Target, the ribonuclease P protein component of Shouchella clausii: MKKEQRIKKNREFSAVFKKGSSMANRQFVLYVLPKEGQDRLRLGLSVSKRVGNAVCRNRIKRLVRAAFHELEGQLRPDCDYVVIARNPARDLSFKEVRSSLEHVMKKAKVLAPLYGNRKKDS

Starting minibinder: EPEPSDRVKKYFSEKERKEIILLLREYAKTGDEKYAKKVKKLGLSEEAVDALLVYLVHNGYYKEAKALIEIFKDMQ

All structures and changes in binding described here are computed predictions, not measurements.

## Mutant 1

Q: In the starting design, the first parent, binder Pro4 rests on target Phe13, while binder His58 hydrogen-bonds to target Ser46 and touches Val47. Is P4S with H58M affinity-enhancing, affinity-reducing or affinity-neutral?

A: Affinity-reducing, as predicted. Ser4 only grazes the target, and Met58 touches target Ser46 without the hydrogen bond. Either lost interaction could be responsible.

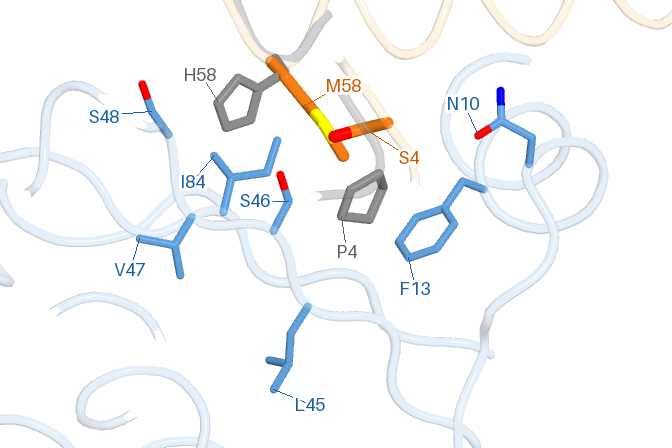
H58M and P4S near target Asn10, Phe13 and Ser46, with old side chains gray, new ones orange and target residues blue. Here and below, any dashes link polar atoms that lie close in one sampled model; the text follows the consensus of the predictions, so the two can differ.

## Mutant 2

Q: Binder Leu53, Val54 and Ile69 together cover target Asn10, Phe13, Ser14, Phe17 and Lys18, and binder His58 bonds to target Ser46. Should L53Q, V54M, H58S and I69Y be considered a gain-of-binding combination?

A: No, it is predicted to lose binding heavily. The binder cannot be placed reliably, so its new contacts are unknown. Changing so much of the contact surface probably spoils the fit.

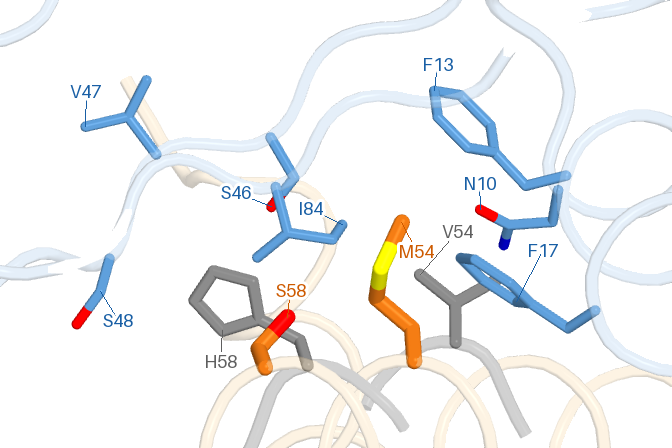
V54M and H58S near target Phe13, Phe17 and Ser46.

## Mutant 3

Q: Binder Arg7 hydrogen-bonds to target Asn10 and the Lys8 backbone, while binder Tyr62 skims target Tyr31. Would R7V with Y62F make binding worse or better?

A: Better in the model, and this becomes the parent. Val7 rests against target Asn10, which gains hydrogen bonds from the binder's backbone, and Phe62 brushes target Val29 and Tyr31. Shedding a positive charge near target lysines may help, as may the more hydrophobic ring.

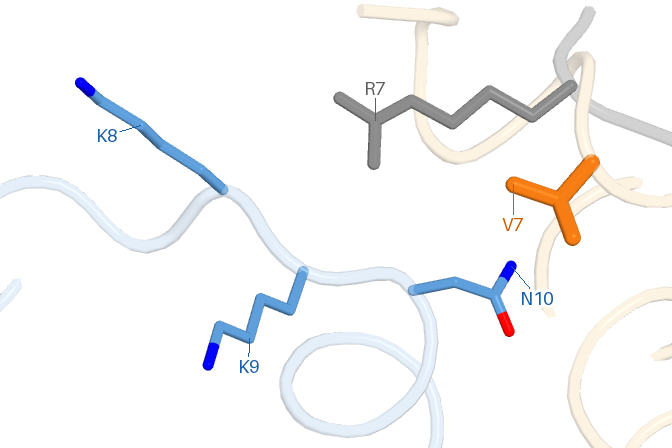
R7V beside target Lys8, Lys9 and Asn10.

## Mutant 4

Q: Neither Ser5 nor Tyr27 of the binder holds a lasting target contact. Which label fits S5D with Y27F: beneficial, detrimental or neutral?

A: Beneficial, by prediction, and both carry forward. Neither new residue engages the target, so direct contacts do not explain the gain. Asp5 might stabilise the start of its helix or complement the target's positive charge.

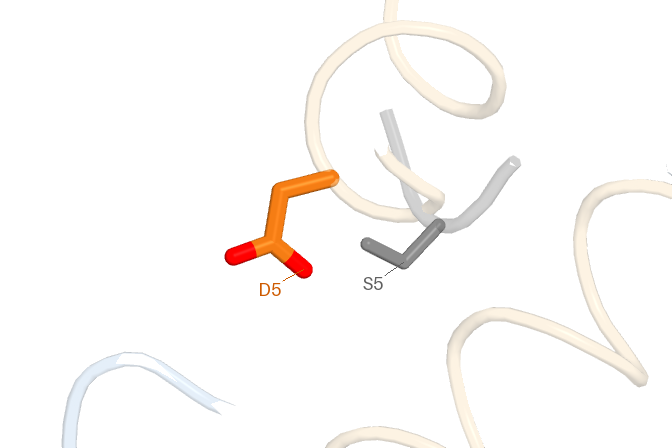
S5D, with the old binder laid onto the new pose and no target residue close enough to draw.

## Mutant 5

Q: Binder Asp50 forms salt bridges with target Arg11 and Lys18. Binder Leu53 and Val57 cover target Phe17, Lys18, Tyr31 and Ile84, while binder Tyr61 has no regular partner. How would you categorise the effect of D50Y, L53K, V57W and Y61E on affinity?

A: Strongly affinity-reducing in the prediction. No dependable bound arrangement emerges. Two bulky rings may crowd the interface, and Lys53 would put a positive charge beside target Lys18.

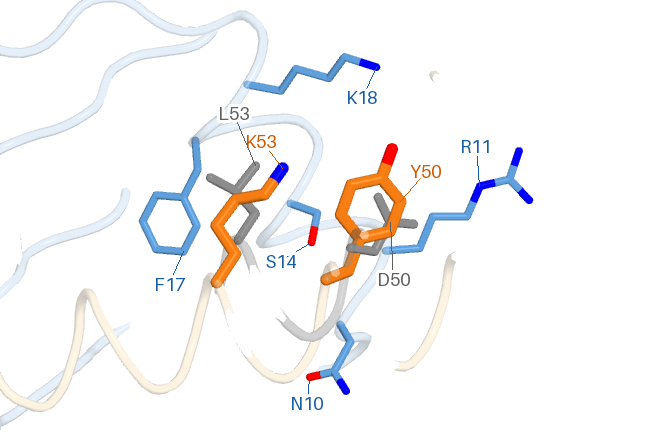
D50Y and L53K near target Arg11, Phe17 and Lys18.

## Mutant 6

Q: Binder Val7 grazes target Asn10, binder Asn59 makes a backbone hydrogen bond to target Arg50, and binder Ile69 leans on target Lys18. Binder Tyr61 lacks a stable contact. Do V7H, N59E, Y61D and I69V make a gain-of-binding variant?

A: No, predicted binding falls sharply. His7, Glu59 and Asp61 behave much like their predecessors, but Val69 loosens against target Lys18, and binder Val54 loses target Phe13 and Ser14. Weaker central packing may be the cause, though no single mutation can be blamed.

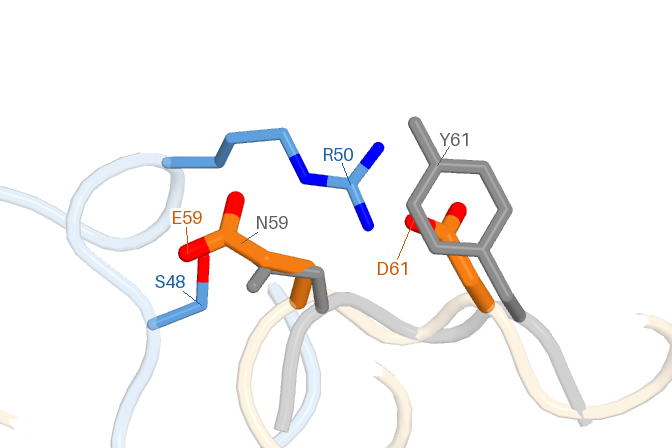
N59E and Y61D near target Ser48 and Arg50.

## Mutant 7

Q: Binder Glu46 pairs with target Arg11, and binder Val54 nestles among target Asn10, Phe13, Ser14 and Phe17. Binder His58 bonds to target Ser46, while the binder's terminal Gln76 is unengaged. Would E46M, V54I, H58V and Q76Y worsen or improve binding?

A: Worsen it, the model suggests. Tyr76 reaches target Lys18 and Lys19, but Ile54 loses target Ser14. Met46 and Val58 still touch the target, yet cannot supply the former salt bridge and hydrogen bond, which may outweigh the added packing.

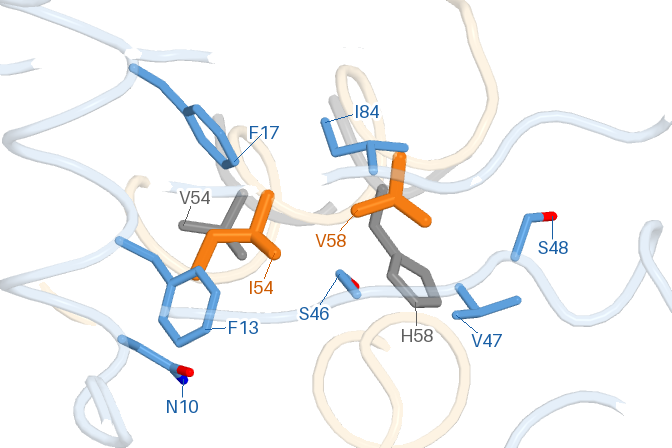
V54I and H58V near target Phe13, Phe17 and Ser46.

## Mutant 8

Q: Binder Glu1 touches target Lys8, binder Glu3 and Val7 skim target Lys61 and Asn10, and binder Val54 sits against target Asn10, Phe13, Ser14 and Phe17. Are E1D, E3D, V7S and V54Y together beneficial, detrimental or neutral?

A: Highly detrimental, as computed. Asp1 and Asp3 make little or no contact, and Ser7 hydrogen-bonds to target Asn10. Tyr54 loses target Ser14 and Phe17, and binder Val57 and His58 also shed contacts, suggesting that the ring is too large to let their helix settle.

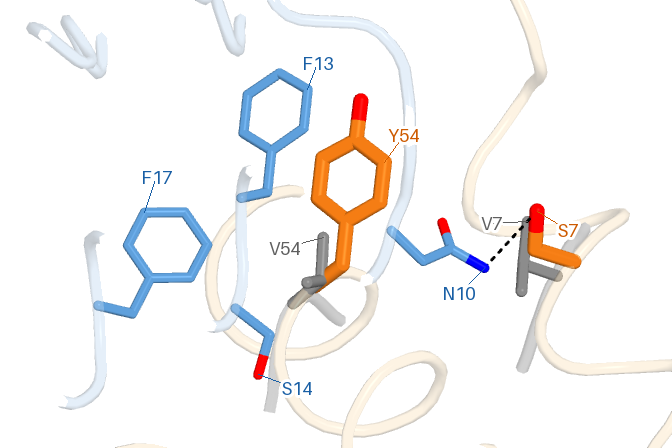
V54Y and V7S near target Asn10, Phe13, Ser14 and Phe17.

## Mutant 9

Q: In the binder's last helix, Lys63 has no consistent partner and Ile69 lies against target Lys18. Does K63P with I69V enhance affinity, reduce it or leave it alone?

A: Predicted affinity is about the same, so the parent stays. Pro63 remains off the interface, and Val69 still reaches target Lys18, so the smaller side chain seems sufficient. Binder Asn59 and Gln76 add hydrogen bonds without evident benefit.

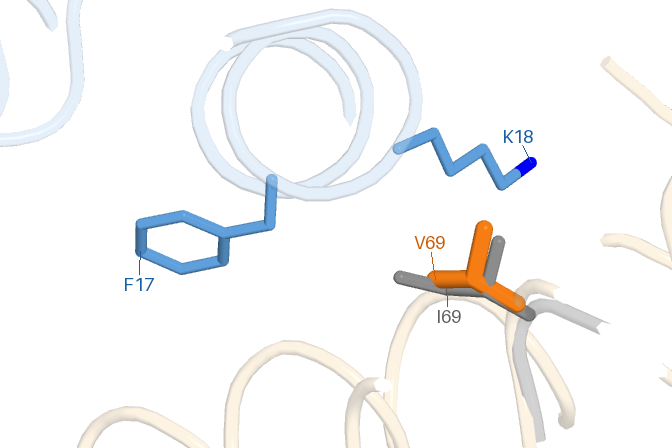
I69V beside target Phe17 and Lys18.

## Mutant 10

Q: Binder Asp50 hydrogen-bonds to target Ser14 and bridges to Arg11 and Lys18, the lysine that binder Ile69 also touches. Should D50Q with I69F count as a gain of binding?

A: No, a large loss is predicted. Gln50 gives up both salt bridges and the bond to target Ser14, while Phe69 stays on target Lys18. The missing hydrogen bond or the extra bulk at either position may be responsible.

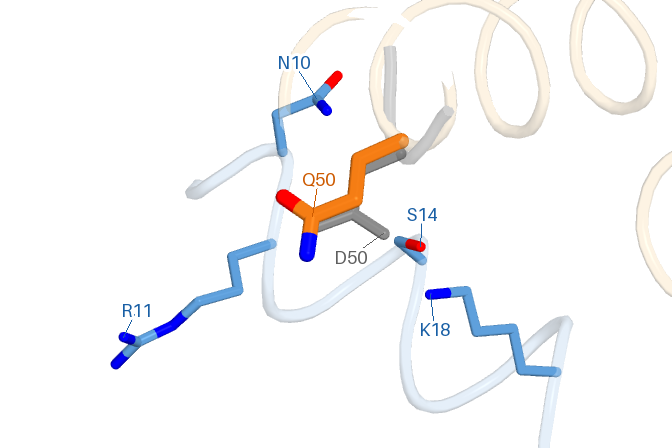
D50Q among target Asn10, Arg11, Ser14 and Lys18.

## Mutant 11

Q: Binder Glu1 rests on target Lys8, and binder Asp50 has its polar links to target Arg11, Ser14 and Lys18. Would E1A with D50S bind worse or better?

A: Neither, by prediction, and the parent is retained. Ala1 only brushes target Lys8. Ser50 loses the salt bridges but keeps the hydrogen bond to target Ser14, suggesting that small size and this bond matter more here than charge.

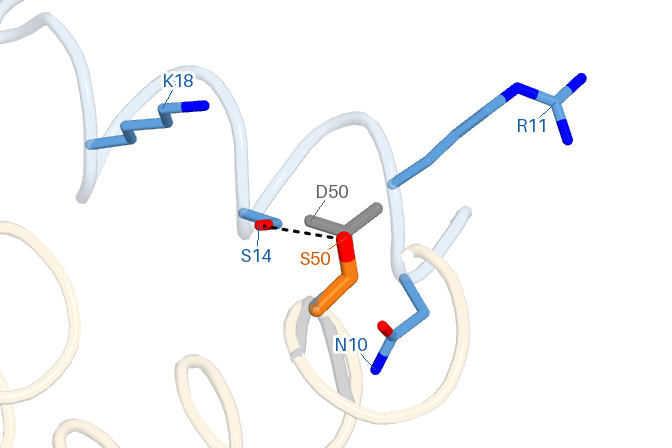
D50S among target Asn10, Arg11, Ser14 and Lys18.

## Mutant 12

Q: Binder Pro2 and Lys29 lack persistent contacts, while binder Glu3 skims target Lys61 and binder Ile69 meets target Lys18. Which label suits P2E, E3D, K29R and I69V: beneficial, detrimental or neutral?

A: Slightly beneficial in the model, giving a new parent. Asp3 forms a salt bridge with target Lys49, Glu2 grazes target Lys8, Arg29 stays unengaged and Val69 keeps its contact. The new charge pairing is a plausible contributor, but its effect is not isolated.

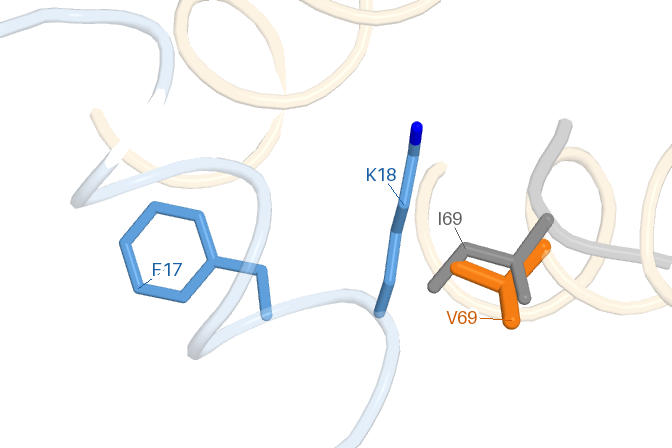
I69V beside target Phe17 and Lys18.

## Mutant 13

Q: Binder Glu1 lightly touches target Lys8, and binder His58 bonds to target Ser46 while resting on Val47 and Ser48. Is E1D with H58F affinity-enhancing, affinity-reducing or affinity-neutral?

A: Affinity-reducing, as modelled. Asp1 changes little. Phe58 finds target Phe13, Phe17 and Ile84 but cannot hydrogen-bond to Ser46, and links to target Lys49 and Arg50 disappear. Hydrophobic contact appears to be a poor substitute for these polar interactions.

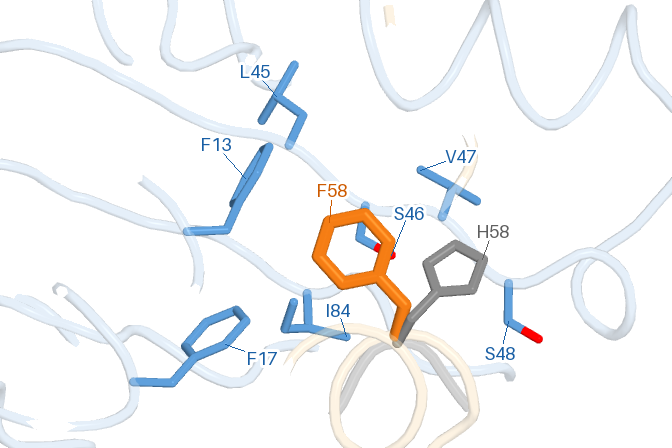
H58F near target Phe13, Phe17, Ser46 and Ile84.

## Mutant 14

Q: Binder Phe27 lies off the interface, whereas binder Val54 contacts target Asn10, Phe13, Ser14 and Phe17. Is F27Y with V54I a gain-of-binding variant?

A: No, the predicted effect is neutral, and neither mutation is kept. Tyr27 also lacks a partner, and Ile54 preserves valine's contacts, so an extra methyl group seems to be tolerated.

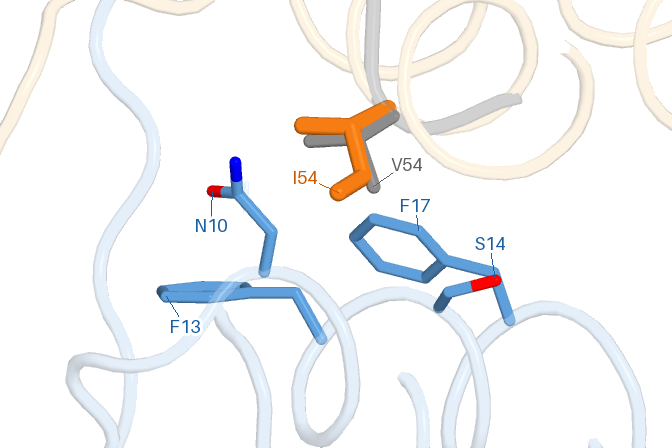
V54I among target Asn10, Phe13, Ser14 and Phe17.

## Mutant 15

Q: Binder Val54 and Val57 cover a patch including target Phe13, Phe17, Tyr31 and Ile84. Binder His58 bonds to target Ser46, and binder Val69 meets target Lys18. Would V54I, V57I, H58I and V69I make binding worse or better?

A: Much worse, according to the prediction. The isoleucines retain most of the packing, but the bond to target Ser46 vanishes, as does the salt bridge from binder Asp50 to target Lys18. Accumulated bulk may compound the loss of the histidine.

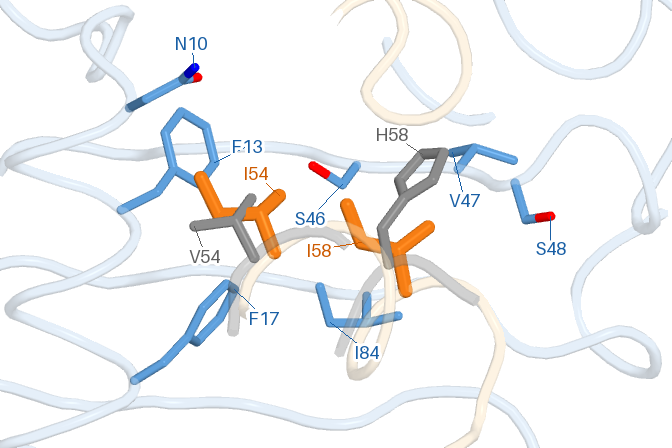
V54I and H58I near target Phe13, Phe17 and Ser46.

## What this target wants

Mutant 12 is the best design overall and is predicted to bind far better than the start. It carries P2E, E3D, S5D, R7V, Y27F, K29R, Y62F and I69V.

Final sequence: EEDPDDVVKKYFSEKERKEIILLLREFARTGDEKYAKKVKKLGLSEEAVDALLVYLVHNGYFKEAKALVEIFKDMQ

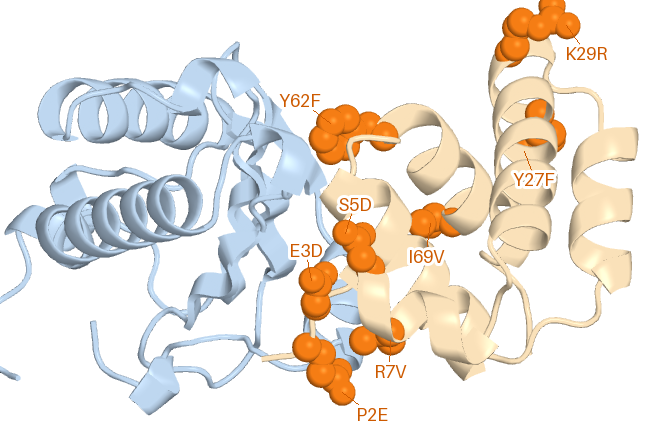
The final complex, with the target pale blue, the binder pale orange and side chains that differ from the start as orange spheres.

The binder's fourth helix carries the interface, and the predictions favor preserving it. They prefer aliphatic side chains at Leu53, Val54 and Val57, over the patch around target Phe17, and histidine at 58, where it bonds to target Ser46. Binder position 50 suits a short partner for target Ser14, either aspartate or serine.

Around this core, the favored design pairs binder Asp3 with target Lys49, binder Phe62 with target Val29, and the binder's Asn59 backbone with target Arg50. It has valine rather than arginine at binder position 7, and either valine or isoleucine serves at 69.

The predictions argue against replacing binder His58 or putting large rings at binder positions 50, 54, 57 and 69. Because every mutant combines mutations, each of these preferences remains an inference.